# Nanobody substitutions against a bacterial LamG-like jellyroll fold domain-containing protein

Target sequence: MLRKTILYLTLVIFSTSFSAHAAKKGLVSAWLFEENGGDVIKDIVSGHDGEVKGTLKWVADGKMGKALQFPGKGDSYVRIDHDDVFNADPYSFVAWVKLNAASWQYIVWRNGDVWPEPKQLRHLDIWIHDADYPVFMWNAAQGNGRIDGKTIIADGNWHHIAKIYDGKKVQMYVDGKLDGEEPSGGELVQNVSPIWIGARPGNVAATGLFDEVGFFKEALSEKELNDVMKTGLAEYAAVEASGKTTTTWGLLKSTK

Starting nanobody (both chains are numbered sequentially): QVQLQESGGGLVQPGGSLRLSCAASGRILENYYMSWFRQAPGKEREFVATAIDGDTDTFYADSVQGRFTVSRDNAKNTVYLQMNSLKPEDTAVYYCAIQQFDRDDNPEVYWGQGTQVTVSS

Backbone model:
């Protein structure tokens, strides 16, 4: 109770200063999964809040603070409404996941494959192959692209996954290390899809924990990505705040 | 293959209602979505409505929001479009589409033949 109150007050106190520093770092949205209840997943940067669908479970033992448990059911996920900023070029997407070994799973789905029309409009599409490695798929002006990762990540351990799109290529990073890259095939297609975290709604879904999901309107360098991975989204964006202030999030750092 | 059969179109006065249905048959995969589109004479085909995960997460074009309701009967592989408060600008051929996905996330798309909806006084 007191910890929740302190975190809330810290976030409110930093609201305008934090947003200004996040903008300098290119951070658009950060979903930290610290709410510990309810059906709203706060975007602490820009207010692109997520809505819990179905049954997700809050857990205290996340990667950084608390986390959200996904049950591997297609009716259970987080939906974030579309905003044009999510069609950014360049962009980066990051997440901490602790996924069980399972068949086909989804980390994030932001595609126009079924809405607003049934055609190939993949912009942000990260899933887990039956062999438990990550797959990125996308459509671009000169063709489609795909990266099959080399690292098994659905193994019951925490892993950091990142997609870096710089306008010319797409890179897959796992645990802060390059795990694959391909030319983008030109500009990625745009769509008006929501962001769905943890499922392709109605079907393929993740089984495990999610934490520290973020979207950047820049192509993070490897160094920047490793800084994000090691410090967490809130602390990464708060660097250069007046004096050396420590957020409540920084006090909750624990690695496992 | 997949075949789609739309029905329920017709002539109706402004302010009236129609209920469209579309039944899918053939080789239906477990992972699929069904949507409604329409095409007025001389215009491009446009999205109308879809249900993403059964009867949750529904999407509508702005022009039909609040007037049309999409729903689905999974047991029959059938999608419905309840169209209320119809306007002359809703006059079009209405098409059903199914998009289904194999295990490697490759899509297949099939279209129905369409059903005419005419709204006129």
């Amino acid at each position: 109770m007191l910890r929740k109150t302190i975190l809330y007050l810290t976030l409110v106190i930093f609201s305008t200063s934090f947003s200004a520093h996040a903008a300098k770092k290119g951070l658009v949205s950060a979903w930290l999964f610290e709410e510990n209840g309810g059906d709203v997943i706060k975007d602490i940067v820009s207010g692109h809040d997520g809505e819990v669908k179905g049954t997700l479970k809050w857990v205290a033992d996340g990667k950084m603070g608390k986390a959200l448990q996904f049950p591997g059911k297609g009716d259970s996920y987080v939906r974030i409404d579309h905003d044009d900023v999510f069609n950014a070029d360049p962009y980066s997407f990051v997440a901490w996941v602790k996924l069980n070994a399972a068949s086909w799973q989804y980390i994030v789905w932001r595609n126009g494959d079924v809405w607003p029309e049934p055609k190939q409009l993949r912009h942000l599409d990260i899933w887990i192959h039956d062999a438990d490695y990550p797959v990125f798929m996308w459509n671009a002006a000169q063709g489609n692209g795909r990266i099959d990762g080399k690292t098994i990540i659905a193994d019951g351990n925490w892993h950091h996954i990142a997609k870096i799109y710089d306008g010319k290529k797409v890179q897959m990073y796992v645990d802060g290390k390059l795990d694959g890259e391909e030319p983008s095939g030109g500009e990625l297609v745009q769509n008006v899809s929501p962001i769905w975290i943890g499922a392709r709604p109605g079907n393929v879904a993740a089984t495990g924990l999610f934490d520290e999901v973020g979207f950047f309107k820049e192509a993070l360098s490897e160094k920047e990505l490793n800084d994000v991975m090691k410090t967490g989204l809130a602390e990464y964006a708060a660097v250069e705040a007046s004096g050396k202030t420590t957020t409540t999030w920084g006090l909750l750092k624990s690695t496992k | 293959q997949v075949q789609l059969q739309e029905s329920g179109g017709g002539l109706v006065q402004p302010g009236g209602s129609l209920r469209l249905s579309c039944a899918a048959s053939g080789r239906i995969l477990e992972n699929y979505y069904m949507s409604w589109f329409r095409q007025a004479p001389g215009k491009e085909r446009e999205f109308v409505a879809t249900a993403i995960d059964g009867d949750t997460d529904t999407f509508y074009a702005d022009s039909v929001q609040g007037r049309f309701t999409v729903s689905r009967d999974n047991a029959k592989n059938t999608v419905y479009l309840q169209m209320n408060s119809l306007k002359p600008e809703d006059t079009a051929v209405y098409y059903c589409a199914i998009q289904q996905f194999d295990r490697d996330d490759n899509p297949e798309v099939y279209w129905g033949q369409g059903t005419q909806v005419t709204v006129s006084s």

All structures and outcomes here come from computer prediction, and none was measured.

## Variant 1

In the starting design, our first incumbent, CDR2's Asp53 hydrogen-bonds to target Tyr77 and touches Pro201, while CDR3's Arg103 hydrogen-bonds to target Ser103 and forms a salt bridge with Asp130. What happens with asparagine in place of Asp53 and isoleucine in place of Arg103?

Prediction: The variant is expected to be a much weaker binder, with no reliable placement on the target. Isoleucine cannot form a salt bridge, but either substitution could be responsible.

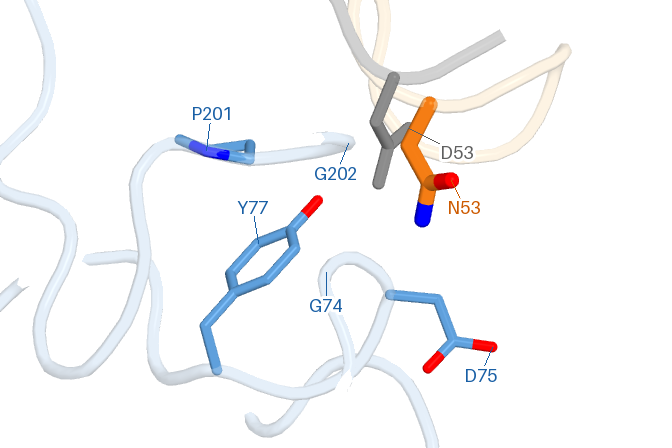
Asparagine in place of Asp53 near target Tyr77 and Pro201, with the old side chain gray, the new one orange and target residues blue. Each close-up shows one of several predicted models, with close polar atoms joined by dashes; some don't hold up in repeat predictions, and the text doesn't count them.

## Variant 2

Asp104 in CDR3 forms a salt bridge with target Arg146. How does tryptophan in place of Asp104 fare?

Prediction: A much weaker binder is expected, and its position is uncertain. The large, rigid ring may not fit here.

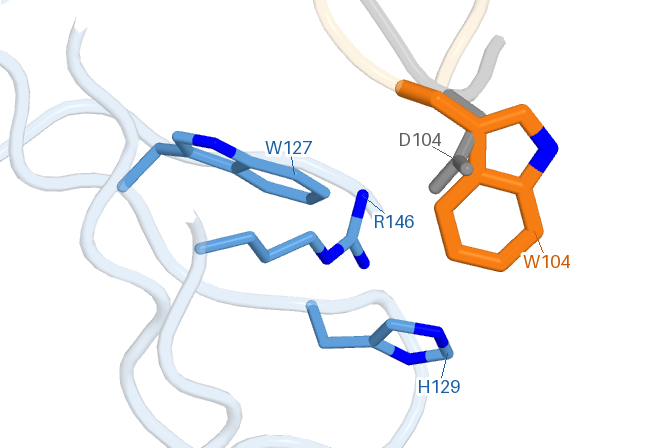
Tryptophan in place of Asp104, with target Trp127, His129 and Arg146.

## Variant 3

Asp102 in CDR3 only grazes target Trp104. Does glutamate in place of Asp102 matter?

Prediction: This variant is expected to be a weaker binder, with no dependable pose. The contacts do not explain why; perhaps the shorter aspartate helps shape the loop.

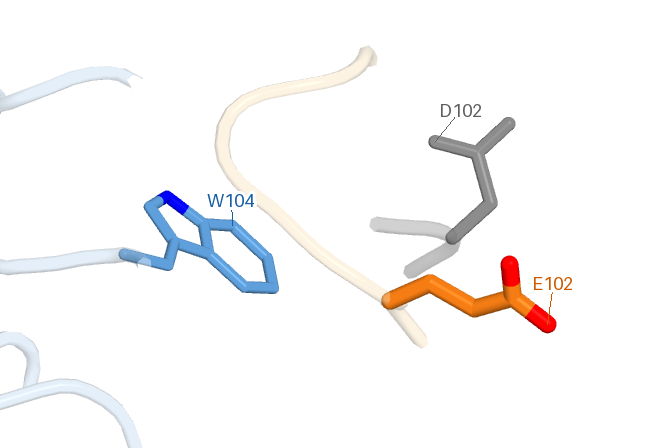
Glutamate in place of Asp102, laid onto the earlier design's pose, with target Trp104.

## Variant 4

Val109 in CDR3 rests against target Pro118. What does alanine in place of Val109 do?

Prediction: Expected binding is about unchanged, so the incumbent stays. Alanine makes no consistent target contact, suggesting that valine's is dispensable or offset by new ones, such as binder Glu30 against target Trp104.

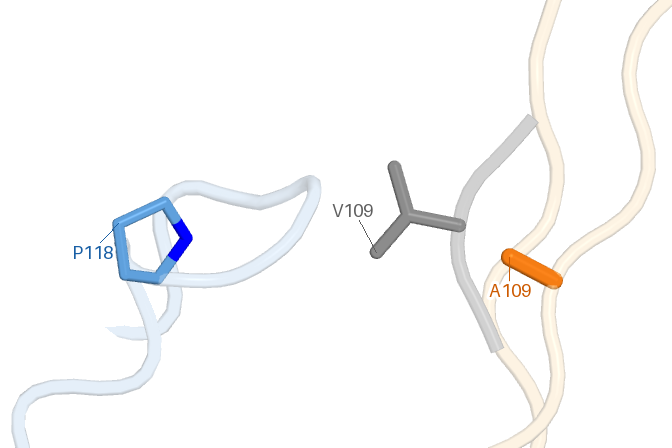
Alanine in place of Val109, with target Pro118.

## Variant 5

Binder Asp53 contacts target Tyr77 and Pro201. What follows from tryptophan in place of Asp53?

Prediction: The variant is expected to bind about as well as the incumbent and is not kept. Tryptophan lies against target Gly202, so the hydrogen bond to Tyr77 appears replaceable.

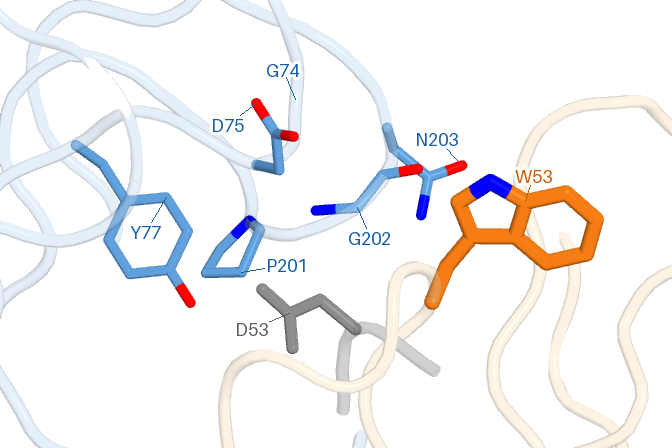
Tryptophan in place of Asp53, with target Tyr77, Pro201 and Gly202.

## Variant 6

Binder Asp102 has just its faint contact with target Trp104. What about tyrosine in place of Asp102?

Prediction: The result is expected to be a weaker binder. Tyrosine's backbone hydrogen-bonds to target Arg200, but the nanobody shifts, gaining CDR2 contacts while its Tyr33 leaves target Val114. A larger residue here may disturb how CDR3 sits.

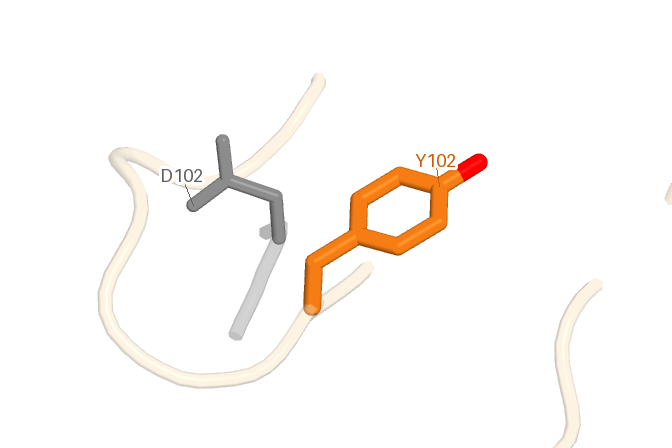
Tyrosine in place of Asp102, with no target residue near enough to draw.

## Variant 7

CDR1's Tyr33 packs against target Trp109 and Val114 and hydrogen-bonds to the Pro201 backbone, while binder Asp53 bonds to target Tyr77. What comes of lysine in place of Tyr33 and lysine in place of Asp53?

Prediction: Together they are expected to give a weaker binder. Both lysines scarcely reach the target, and binder Phe47 loses target Trp115 and Pro116. Charged chains may suit this largely nonpolar patch poorly, though their effects are not separated.

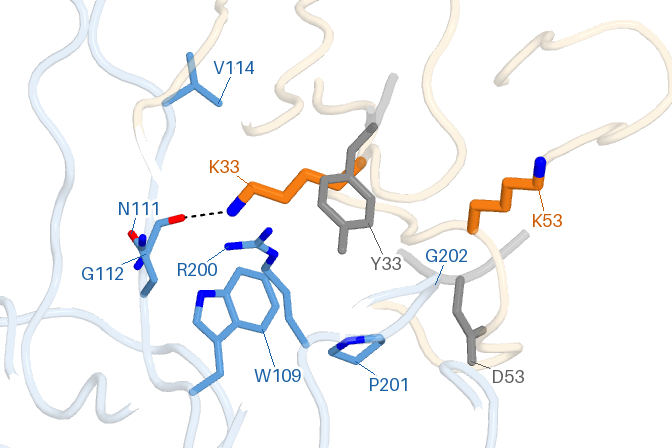
Lysine in place of both Tyr33 and Asp53, with target Trp109, Val114, Pro201 and Gly202.

## Variant 8

In CDR3, Phe101 lies against target Asp113 and Arg200, and Asp102 brushes target Trp104. How do methionine in place of Phe101 and phenylalanine in place of Asp102 perform?

Prediction: This is expected to be a much weaker binder, with no trustworthy pose. Enlarging residue 102 is already unfavorable in other variants, and losing the ring at 101 may add to the cost.

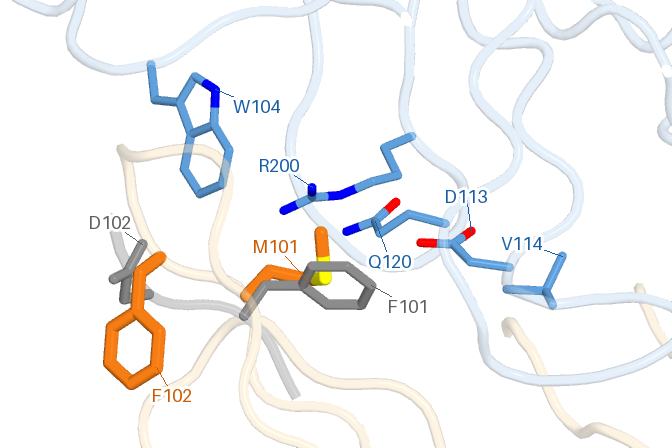
Methionine in place of Phe101 and phenylalanine in place of Asp102, with target Trp104, Asp113 and Arg200.

## Variant 9

Binder Asp104 pairs with the charge of target Arg146. What is the effect of methionine in place of Asp104?

Prediction: Little change in binding is expected, and the incumbent stands. The salt bridge goes, but methionine's backbone hydrogen-bonds to target Arg146. The charge thus seems optional, and a flexible chain may fit where tryptophan does not.

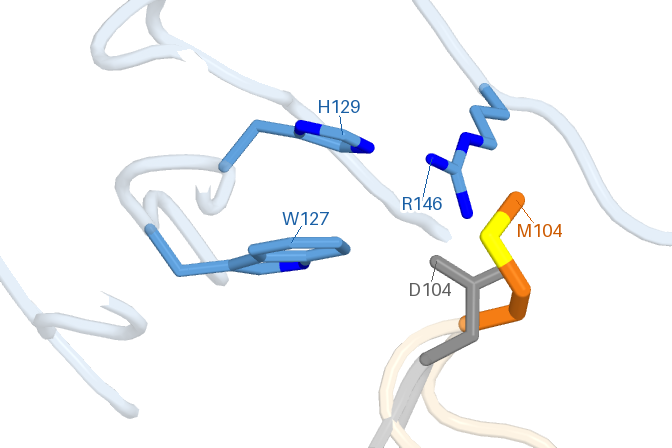
Methionine in place of Asp104, with target Trp127, His129 and Arg146.

## Variant 10

Binder Phe101 touches target Asp113 and Arg200, and binder Arg103 bonds to target Ser103 and Asp130. What happens with proline in place of Phe101 and glycine in place of Arg103?

Prediction: Expect a much weaker binder that cannot be placed reliably. Both substitutions remove large side chains and alter backbone flexibility, so either might disrupt CDR3.

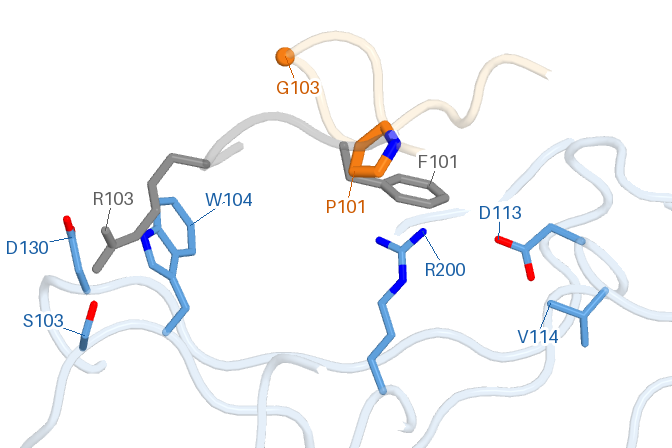
Proline in place of Phe101 and glycine in place of Arg103, with target Ser103, Asp113, Asp130 and Arg200.

## Variant 11

Binder Phe101 sets its ring against target Asp113 and Arg200. What does proline in place of Phe101 do alone?

Prediction: It too is expected to be a much weaker binder, with an uncertain pose. Proline therefore suffices for a large loss, probably by removing the aromatic ring or constraining the loop.

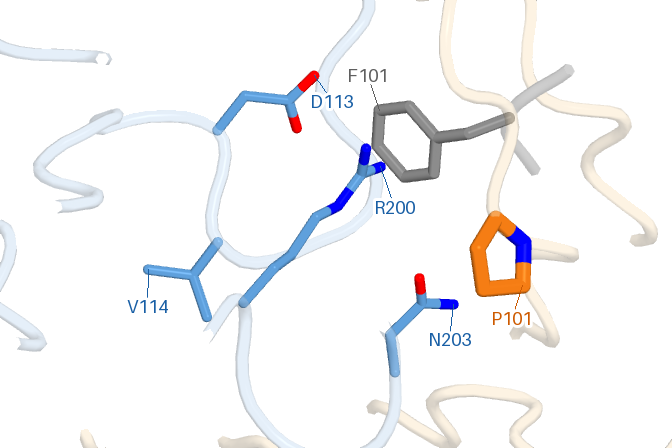
Proline in place of Phe101, with target Asp113, Val114 and Arg200.

## Variant 12

Binder Asp102 skims target Trp104, and binder Arg103 bonds to target Ser103 and Asp130. How do leucine in place of Asp102 and leucine in place of Arg103 fare?

Prediction: The pair is expected to make a much weaker binder, and no convincing pose emerges. Leucine cannot reproduce arginine's polar bonds, but changing residue 102 could also explain the loss.

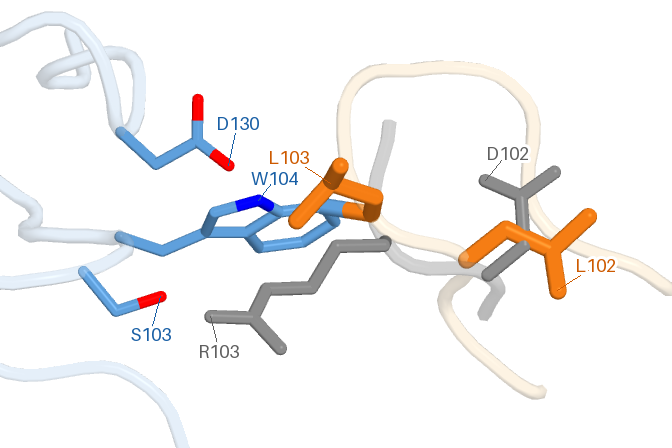
Leucine in place of both Asp102 and Arg103, with target Ser103, Trp104 and Asp130.

## Variant 13

Binder Phe101 contacts target Asp113 and Arg200, while binder Asp104 pairs with target Arg146. What about tryptophan in place of Phe101 and phenylalanine in place of Asp104?

Prediction: Again a much weaker binder is expected, without a reliable pose. Variant 2 makes the ring at 104 a plausible cause, though it is not isolated here.

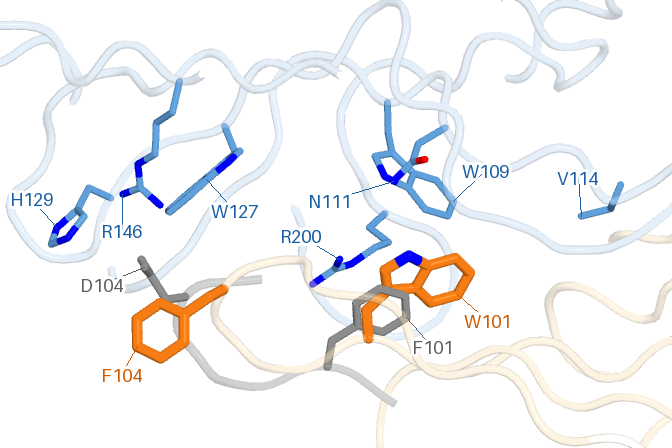
Tryptophan in place of Phe101 and phenylalanine in place of Asp104, with target Trp127, Arg146 and Arg200.

## Variant 14

CDR2's Asp57 hydrogen-bonds to target Tyr77 and Trp196 and forms a salt bridge with Arg79; binder Phe101 touches target Asp113 and Arg200. What follows from glutamate in place of Asp57 and tryptophan in place of Phe101?

Prediction: This variant is expected to be a stronger binder and becomes the incumbent. Glutamate keeps target Tyr77 and Arg79, loses the Trp196 bond and adds a salt bridge to Lys53. Tryptophan packs against target Trp104, Val114 and Arg200. Longer reach and a broader ring may both help, but neither is tested alone.

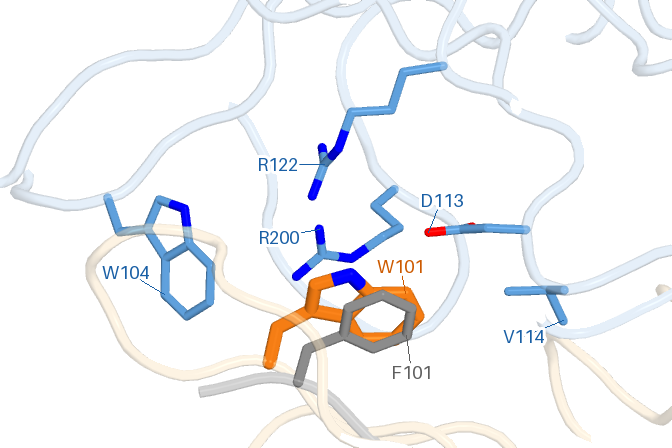
Tryptophan in place of Phe101, with target Trp104, Val114 and Arg200.

## Variant 15

The incumbent's Tyr33 touches target Trp109, Val114, Arg200, Pro201 and Asn203, and its Trp101 touches target Trp104, Val114 and Arg200. What happens with isoleucine in place of Tyr33 and phenylalanine in place of Trp101?

Prediction: Binding is expected to be comparable, so neither is carried forward. Isoleucine retains target Trp109 and Val114, while phenylalanine meets target Gln120 and Arg200. Nonpolar packing may be enough at 33, and either ring seems workable at 101.

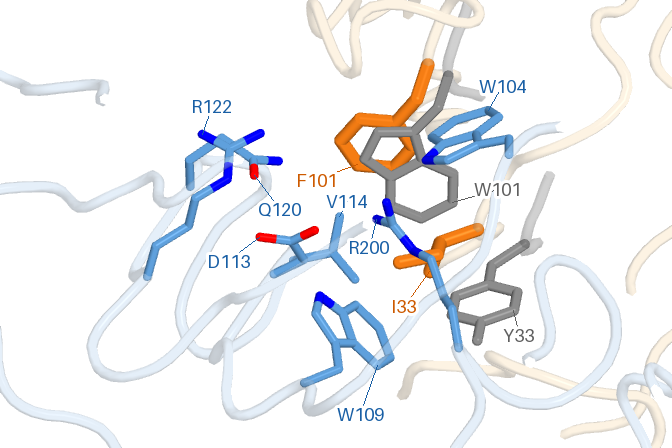
Isoleucine in place of Tyr33 and phenylalanine in place of Trp101, with target Trp109, Val114, Gln120 and Arg200.

## Variant 16

CDR3's Asp105 forms salt bridges with target Arg122 and Arg200, hydrogen-bonds to Tyr106, touches Trp104 and Trp127, and sits near the like-charged Asp125. Does glutamate in place of Asp105 make a difference?

Prediction: Neither a stronger nor a weaker binder is expected, and the incumbent remains. Glutamate keeps both salt bridges and reaches target Met137, while binder Trp101 loses target Trp104. The site appears to accept either acid.

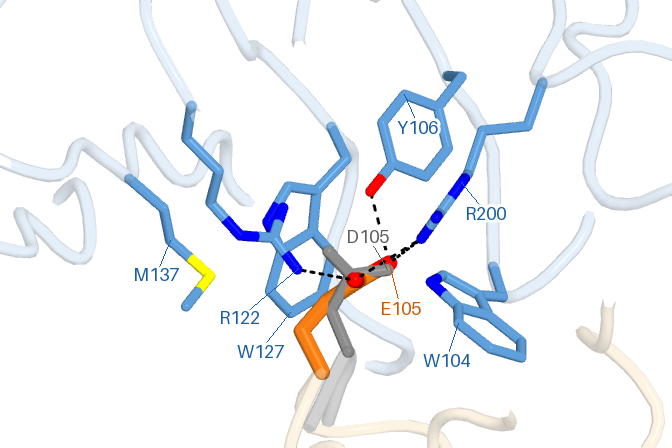
Glutamate in place of Asp105, with target Tyr106, Arg122, Met137 and Arg200.

## Variant 17

Ile52 in CDR2 packs against target Pro201. How does leucine in place of Ile52 fare?

Prediction: The variant is expected to be a stronger binder and takes over as incumbent. Leucine touches target Val114 and Trp196 as well as Pro201, suggesting that branching farther from the backbone fills this hydrophobic patch better. CDR1 also gains contacts with target Val204, while framework Phe37 and Phe47 lose some of theirs.

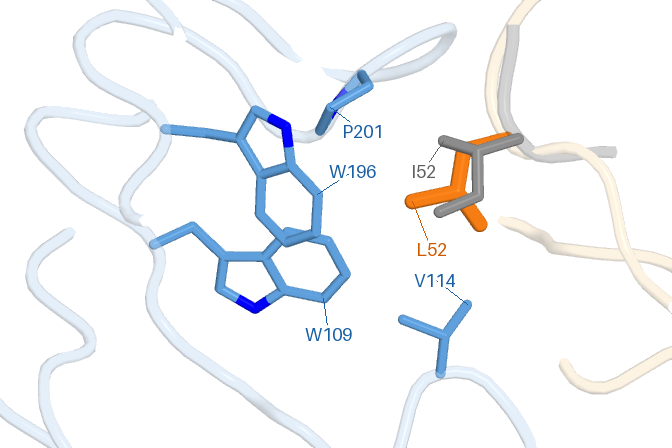
Leucine in place of Ile52, with target Trp109, Val114, Trp196 and Pro201.

## What the target wants from a binder

The best design carries leucine in place of Ile52, glutamate in place of Asp57 and tryptophan in place of Phe101. It is expected to be a much stronger binder than the starting nanobody, and its interface is modelled with confidence.

Final sequence: QVQLQESGGGLVQPGGSLRLSCAASGRILENYYMSWFRQAPGKEREFVATALDGDTETFYADSVQGRFTVSRDNAKNTVYLQMNSLKPEDTAVYYCAIQQWDRDDNPEVYWGQGTQVTVSS

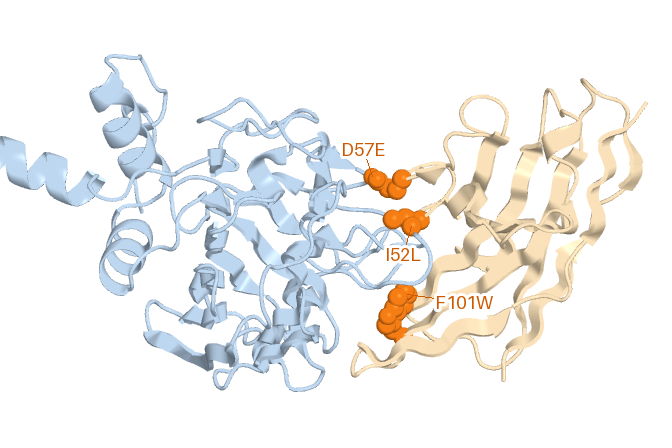
The final complex, with the target pale blue, the binder pale orange and side chains that differ from the start as orange spheres.

The predictions favor hydrophobic packing alongside well-placed charges. For the patch around target Trp109, Val114, Trp196 and Pro201, they favor leucine at binder position 52 and tyrosine, or possibly isoleucine, at 33. Beside target Tyr77 and Arg79 they favor glutamate at binder position 57, although its gain comes together with tryptophan at 101.

In CDR3, they favor an aromatic ring at 101 against target Arg200, aspartate at 102, and either acid at 105 for target Arg122 and Arg200. Binder Arg103, paired with target Asp130, seems worth keeping, though it is never replaced alone. There is latitude for tryptophan at binder position 53, methionine at 104 and alanine at 109.

The predictions argue against proline at binder position 101, larger residues at 102, aromatic rings at 104, and lysines at 33 and 53 together.